# Reading a Nanobody Against a DUF2147 Protein, One Variant at a Time

Our target today is a DUF2147 domain-containing protein from Pirellulaceae, and the binder is a nanobody. Everything I show you, structures and verdicts alike, is computed, and nothing has been measured at the bench. Residues are numbered straight along each chain, not by an antibody scheme.

Target sequence: MVRLAVALACVVTLLGSNAYAEAAPPDLAGKYQCVGTSDAGGKYVGEVIVQKVNKGYRITWVVGKTKYDGIGFVDEDRLSVAWTLNTPKGVAIGVVSYKIKENGTLVGKWTDPSLKGIYDETLVPIVENRLI

Starting nanobody: QVKLEESGGGLVQAGGSLRLSCAASGSISNIFLMGWFRQAPGKEREFVADIILSDDVTYYADSVKGRFTIYRDNYKNTVYLQMNSLKPEDTAVYYCNARDAVTSQEYWGQGTQVTVSS

The two are predicted to dock like this:
């Protein structure tokens, strides 16, 4: 009874839990091109900057003349983001959730205040951006 | 500079199929997005389909979903548009488009005519 209680199960569980639970989140900081879809059957391309801030991320999108701002955090393989847009009528809010791919691509789905649909957006990292 | 060469256009009867090809050459190391737009006479150019080259993530206009398929050849800098179940309203000049990830520069082909007879 005592030999089983001291047993490998406690040590294995603790090591698995620590390594499993405390894996560092991926570093997503950098510049990206975004490609997305919208309600009007629209397709857009823009530029995105992701900045690490404390334990989270600040995200800035520029699509045409429009600038969006967001904050997000990583949970496992997802970056969850709340975004805002200043409009003449006030501040619009929305959300986007990205799957983090092994190559650093962020494949996401977003919605806006209308809630009319869920649309796609992909962020593609600019891997040769160091020359800028 | 980037050069885009389209091929595969032509005349086809409604319900038929065509495959368009777009070969990219030149300074293409930072091209991340390639695709197709089309323009019918008297209309604005409209998006058809594109593909993100790093992941093969694809996007389609609603009017072509389920009928058109975009894909690429890993060993060639070539993107294909397989067009099935063609309709007279698909008649247009089809343009290849590519975008550079670093500069955001767009590049366009000269266009290839697709004509679908009823």
């Amino acid at each position: 009874m005592v030999r089983l209680a001291v047993a490998l199960a406690c040590v294995v569980t603790l090591l698995g839990s620590n390594a499993y639970a405390e894996a560092a989140p991926p570093d997503l900081a950098g510049k990206y091109q975004c490609v997305g879809t919208s309600d009007a059957g629209g397709k857009y391309v823009g530029e995105v900057i992701v900045q690490k801030v404390n334990k989270g991320y600040r995200i800035t999108w520029v699509v045409g003349k429009t600038k969006y701002d967001g904050i997000g955090f990583v949970d496992e393989d997802r970056l969850s983001v709340a975004w805002t847009l200043n409009t003449p009528k006030g501040v619009a809010i929305g959300v986007v959730s990205y799957k983090i791919k092994e190559n650093g691509t962020l494949v996401g789905k977003w919605t806006d205040p209308s809630l009319k649909g869920i649309y796609d957006e992909t962020l593609v990292p600019i891997v040769e951006n160091r020359l800028i | 500079q980037v050069k885009l060469e389209e091929s595969g256009g032509g005349l086809v009867q409604a319900g038929g199929s065509l495959r368009l090809s777009c070969a990219a050459s030149g300074s293409i190391s930072n091209i991340f997005l390639m695709g197709w737009f089309r323009q019918a006479p008297g209309k604005e150019r409209e998006f058809v389909a594109d593909i993100i080259l790093s992941d093969d993530v694809t996007y389609y206009a609603d009017s072509v979903k389920g009928r058109f398929t975009i894909y690429r050849d890993n060993y060639k800098n070539t993107v294909y548009l397989q067009m099935n179940s063609l309709k007279p309203e698909d008649t247009a000049v089809y343009y290849c488009n590519a975008r550079d990830a670093v500069t955001s520069q767009e590049y366009w082909g000269q266009g290839t005519q697709v004509t679908v007879s009823s």

Picture the site first. The nanobody sits on a patch of target strands where greasy side chains, V35, V45, V107 and V124, mix with polar Q33, T105 and T122 and with two lysines, K43 and K101.

The binder's F32 lies against the target's Q33, V35 and V124, with L33 beside it on V35. I52 covers V35, T122 and V124. Two acids face the lysines: D50 pairs with K43, and D55 pairs with K101 while hydrogen-bonding to N103 and T105. Y59 rests on V35 and T37 and hydrogen-bonds to T122 and to the backbone of V35. From the third loop, R99 covers V45, A101 makes a backbone hydrogen bond to Q33, and S104 hydrogen-bonds to Q33 and E47. Framework residue F47 leans on K43.

Each variant is built on the incumbent, the best design so far. Try to guess each outcome before I give it.

## S to A at position 104

We begin with S104 in the third loop, whose side chain hydrogen-bonds to the target's Q33 and E47. Alanine takes its place.

Shown here is the binder carrying S104A, which is predicted to fall far short of the incumbent, so the start stands. The model finds no dependable placement for A104. Alanine has no polar group to offer Q33 or E47, which may be the reason.

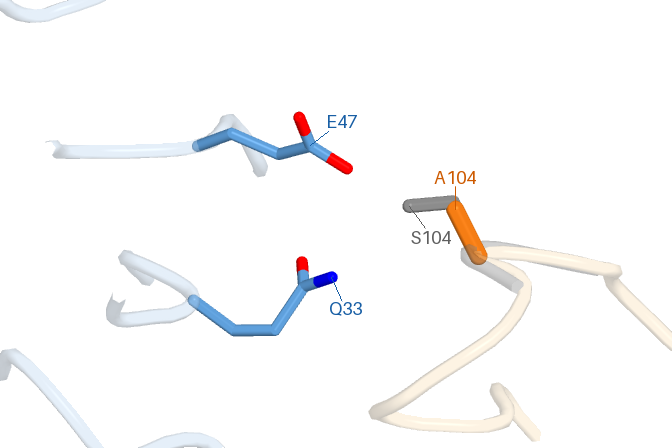
S104A in close-up, with the old side chain in gray, the new one in orange and the target's Q33 and E47 in blue. Here and below, any dashes link polar atoms that lie close in one sampled model; a bond that most other predictions lack is treated as absent in the text.

## N to Y at position 30, with F to T at position 32

Both substitutions fall in the first loop. N30 only grazes the target's E128, while F32 lies on Q33, V35 and V124.

Within the binder, this pair sharply decreases the predicted affinity for the target, and the incumbent stays. Neither new residue settles into a trustworthy position. Threonine is smaller and more polar than phenylalanine, a plausible loss beside two valines, though Y30 may share the blame.

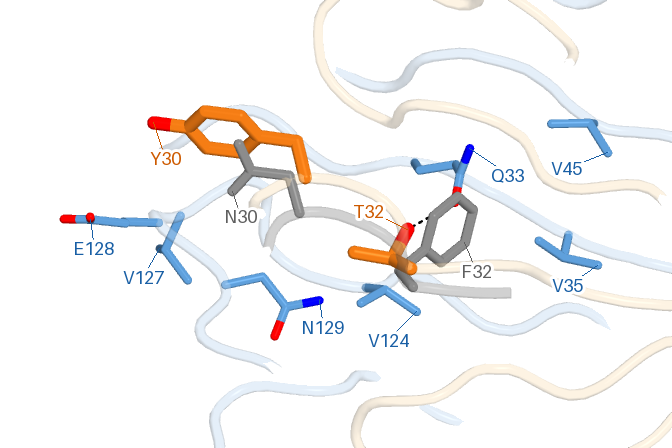
N30Y and F32T, with target residues Q33, V35, V45, V124, V127, E128 and N129.

## I to T at position 28, with A to L at position 101

I28 has no steady contact with the target. A101 makes a backbone hydrogen bond to Q33, but its small side chain adds little.

The annotation on this pair would read: probably a better binder, by prediction. Both substitutions carry forward. L101 keeps the backbone hydrogen bond and now covers Q33, V124 and I126, while S104 loses its hydrogen bonds to Q33 and E47. T28 still touches nothing steadily, so the contacts point to leucine's larger greasy surface, but no variant separates the two.

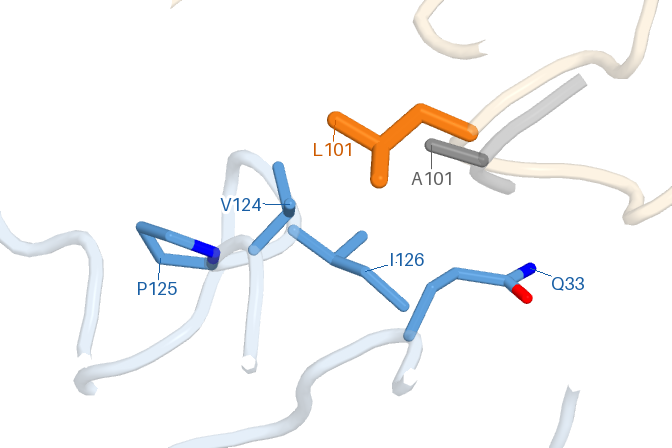
A101L, with target residues Q33, V124, P125 and I126.

## F to Y at position 32, with D to E at position 100

Back to F32, still against Q33, V35 and V124. Tyrosine keeps the ring and adds a hydroxyl. D100, which barely reaches Q33, becomes the longer glutamate.

The pair appears strongly detrimental to binding, as predicted, and the incumbent holds. No reliable pose emerges for either residue. The added hydroxyl may sit poorly among the valines, but the change at 100 came along too.

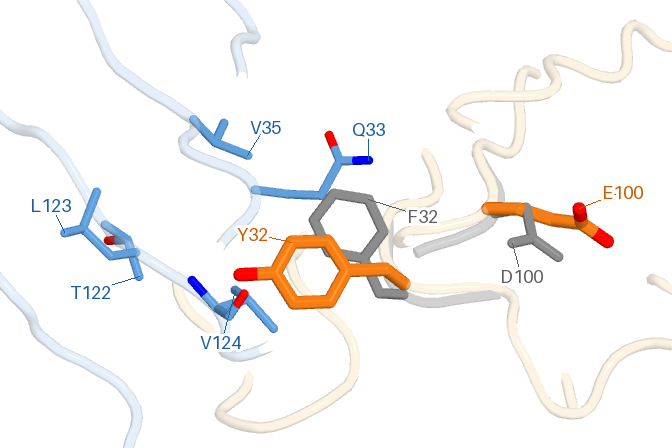
F32Y and D100E laid onto the earlier design's pose, with target residues Q33, V35, T122, L123 and V124.

## V to Y at position 57, with Y to L at position 59

Now two neighbors in the second loop. V57 only brushes V107 and T122. Y59 does more: it rests on V35, T37 and D120, and hydrogen-bonds to T122 and to the backbone of V35.

According to the prediction, this pair makes the binder far worse at holding the target, so neither substitution is kept. The model cannot place Y57 or L59 with confidence. Tyrosine is much bulkier than valine and may crowd the spot near V107, but the pair doesn't tell us which change does the damage.

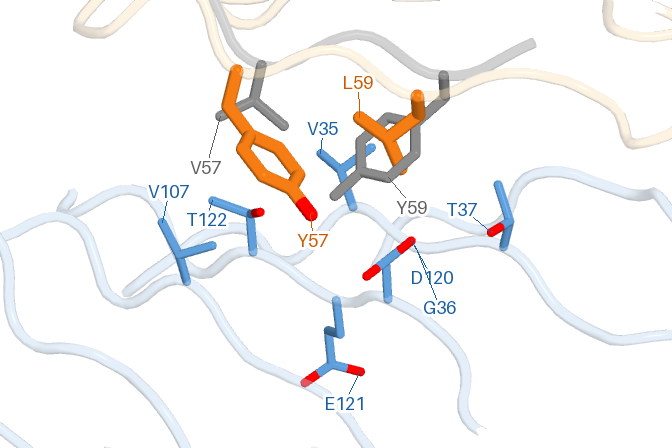
V57Y and Y59L, with target residues V35, G36, T37, V107, D120, E121 and T122.

## S to Y at position 54, with Y to I at position 59

Position 59 again, this time to isoleucine, giving up the ring and the hydroxyl together. Alongside it, S54, which barely meets N103, T105 and V124, becomes tyrosine.

Scoring of this pair against the target places it about level with the incumbent, by prediction, and the incumbent is retained. I59 keeps only V35, while Y54 now covers V124 and D50 also lies against K43. Perhaps the gains offset the losses.

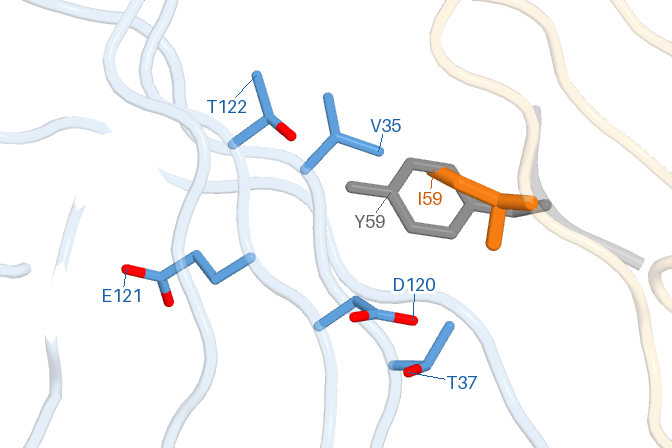
Y59I, with target residues V35, T37, D120, E121 and T122.

## D to E at position 50, with L to G at position 101

D50 forms a salt bridge with the target's K43. L101 is the leucine we carried forward, lying on Q33, V124 and I126. Glutamate keeps the charge at 50 on a longer arm; glycine removes the side chain at 101.

This binder is predicted to trail the incumbent by a wide margin, and nothing carries over. Neither new residue has a pose we can trust. Glycine leaves nothing to cover V124 and I126, a likely cost, though D50E could contribute.

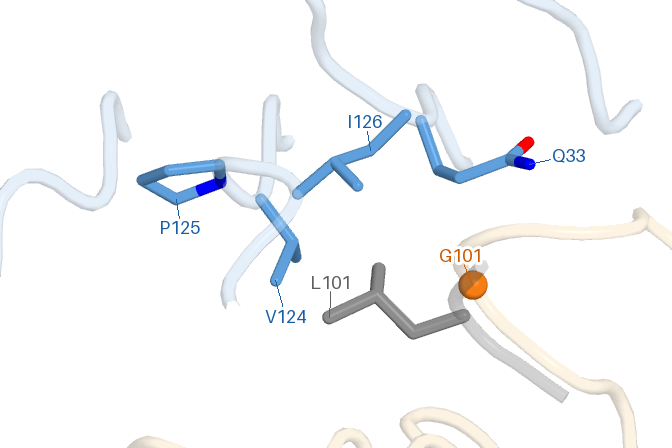
L101G, with target residues Q33, V124, P125 and I126.

## D to Q at position 100, with S to T at position 104

In the incumbent, D100 and S104 each make only marginal contact with Q33. Glutamine drops the charge at 100, and threonine adds a methyl group at 104 while keeping the hydroxyl.

Within the binder, these changes greatly decrease the predicted affinity, and the incumbent stays. Both new residues lack a confident placement. Such slight starting contacts don't explain so large a drop.

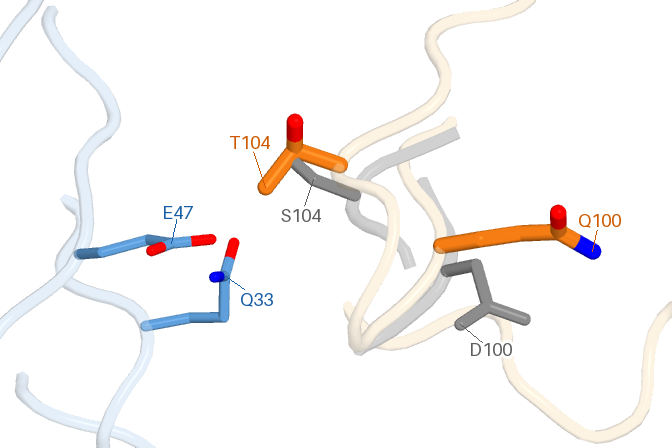
D100Q and S104T, with target residues Q33 and E47.

## Y to F at position 59, with Q to R at position 105

A third look at position 59. Phenylalanine keeps the ring but drops the hydroxyl that hydrogen-bonds to T122 and to the backbone of V35. Q105, with no steady contact, becomes arginine.

My note beside this pair: probably a better binder, again by prediction. Both substitutions carry forward. F59 lies on V35, G36, T37 and D120 without the hydrogen bonds, and R105 finds no steady partner. A less polar ring may suit this surface, though R105 was never tested apart.

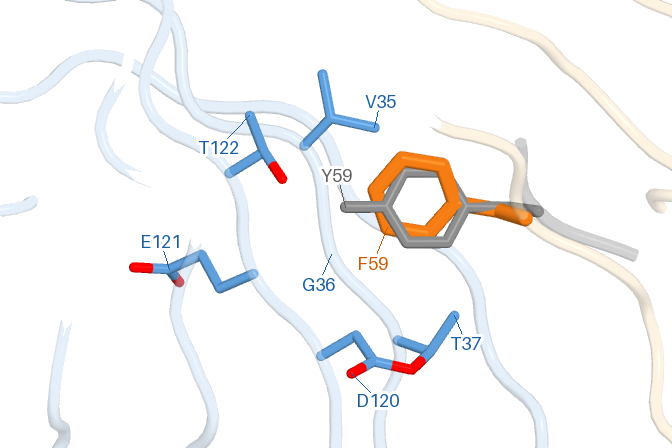
Y59F, with target residues V35, G36, T37, D120, E121 and T122.

## I to V at position 52, with S to D at position 104

I52 covers V35, T122 and V124, and valine is slightly shorter. S104, barely at Q33, becomes a charged aspartate.

The pair appears badly detrimental to binding in the prediction, and the incumbent remains. D104 does gain a hydrogen bond to Q33, but V52 only grazes V124, and R99 comes near K43, positive beside positive. The smaller side chain at 52 may cost greasy contact, though the pairing hides its share.

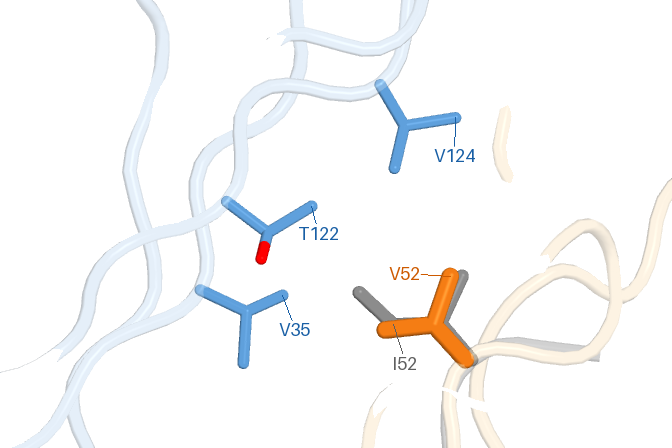
I52V, with target residues V35, T122 and V124.

## L to P at position 33

A single substitution. L33 sits on V35, next door to F32, and proline replaces it.

According to the prediction, L33P makes the binder far worse at holding the target, so leucine stays. P33 has no dependable pose. Proline is smaller and stiffens the backbone, which may disturb the loop.

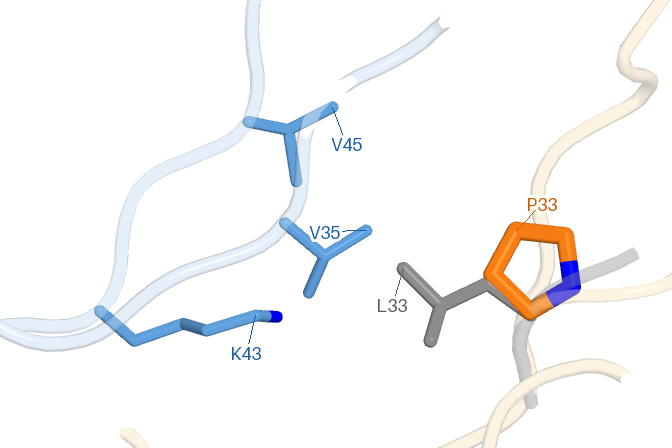
L33P laid onto the earlier design's pose, with target residues V35, K43 and V45.

## D to N at position 55, with L to V at position 101

D55 hydrogen-bonds to N103 and T105 and lies against T105; asparagine removes its negative charge. L101, on Q33, V124 and I126, shrinks to valine.

Scoring places this pair far below the incumbent, by prediction, and both originals stay. Neither replacement is placed with confidence. Lost charge near K101 and lost reach at 101 are both plausible causes, and we can't divide them.

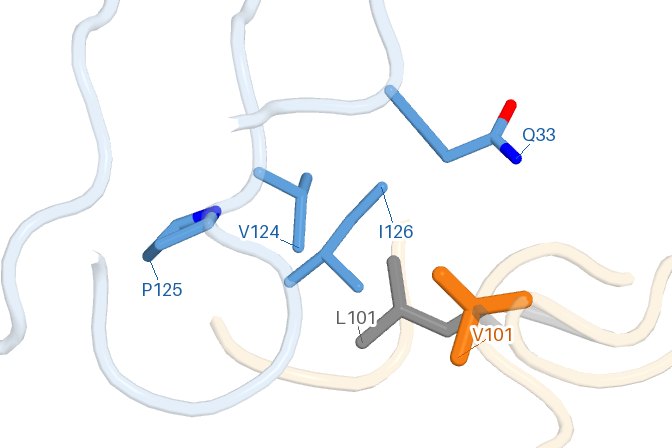
L101V laid onto the earlier design's pose, with target residues Q33, V124, P125 and I126.

## V to I at position 57

Position 57 returns, alone. V57 barely meets V107 and T122, and isoleucine is slightly larger.

Here is a binder predicted to outperform the incumbent, and V57I carries forward. I57 now rests firmly on V107, and F59 also reaches K43. A modest gain in greasy surface probably helps, and with no companion change, the credit belongs to this substitution.

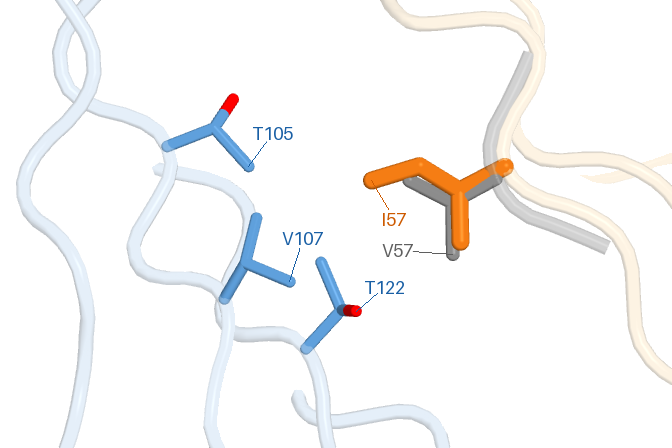
V57I, with target residues T105, V107 and T122.

## F to Q at position 32, with I to V at position 52

Two greasy contacts change together: F32 on Q33, V35 and V124, and I52 on V35, T122 and V124.

Within the binder, this pair is predicted to cut affinity for the target severely, and the incumbent holds. Neither Q32 nor V52 has a trustworthy pose. Glutamine puts a polar group where a greasy ring had been, a likely handicap, with I52V as a possible accomplice.

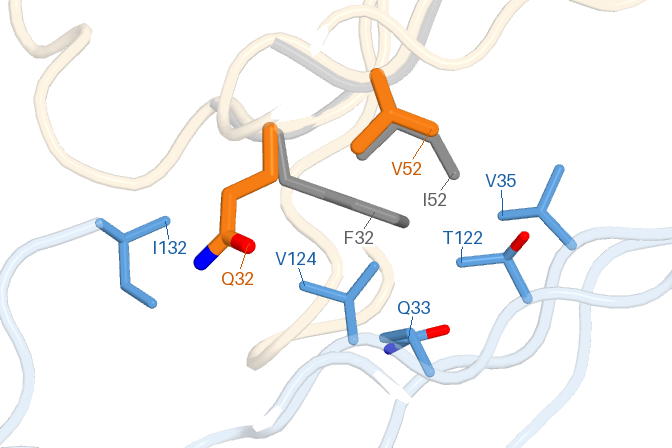
F32Q and I52V laid onto the earlier design's pose, with target residues Q33, V35, T122, V124 and I132.

## L to P at position 101

One last visit to L101, which holds Q33 through its backbone and covers Q33, V124 and I126 with its side chain. Proline goes in by itself.

The annotation would say: probably a much worse binder, by prediction. Leucine stays. P101 has no reliable placement. Proline offers less greasy reach and a stiffer backbone, and either could hurt.

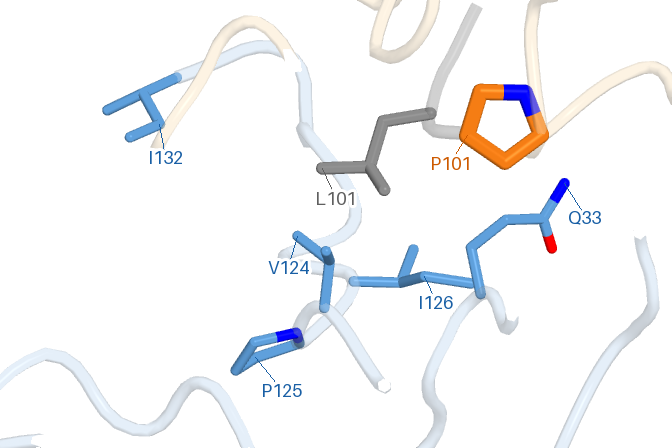
L101P, with target residues Q33, V124, P125, I126 and I132.

## The design we end with

The overall best is therefore the incumbent carrying I28T, V57I, Y59F, A101L and Q105R, predicted to bind far better than the start.

Final nanobody: QVKLEESGGGLVQAGGSLRLSCAASGSTSNIFLMGWFRQAPGKEREFVADIILSDDITFYADSVKGRFTIYRDNYKNTVYLQMNSLKPEDTAVYYCNARDLVTSREYWGQGTQVTVSS

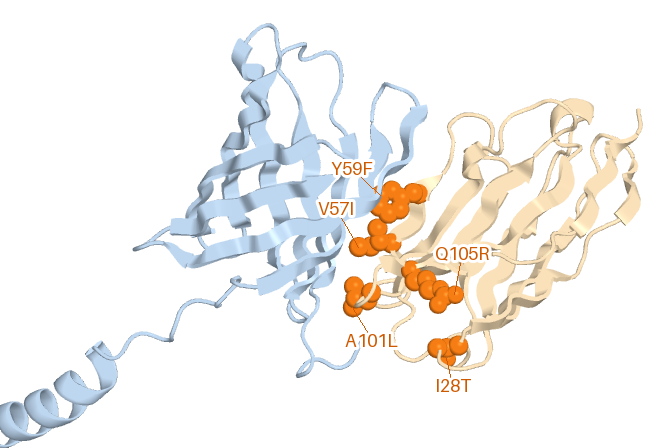
The whole final complex, target in pale blue and binder in pale orange, with the side chains that differ from the start as orange spheres.

## What this target wants from a binder

The predictions favor a greasy core with acids at its edge. At 101, leucine is the best residue seen: it covers V124 and I126, and proline alone fails badly, while glycine and valine fail in company. At 32, keep phenylalanine on V35 and V124; threonine, tyrosine and glutamine all fall far behind, though always with a partner change. Leucine at 33 and isoleucine at 52 belong to the same core. Proline fails alone at 33, while valine at 52 fails twice, both times paired.

At 57, isoleucine beats valine on its own merits by reaching V107; tyrosine there failed only alongside Y59L. At 59, an aromatic ring without a hydroxyl looks best, with the caveat that Q105R arrived with it.

For the lysines, keep aspartate at 50 facing K43 and at 55 facing K101. Their replacements failed only in pairs, so that advice rests partly on charge. Leave D100 and S104 alone too: every change tried there fell far behind, although only S104A was tested singly, and the contacts don't fully say why.

Above all, avoid proline in these loops, and be wary of polar or shortened side chains where the binder meets the valines.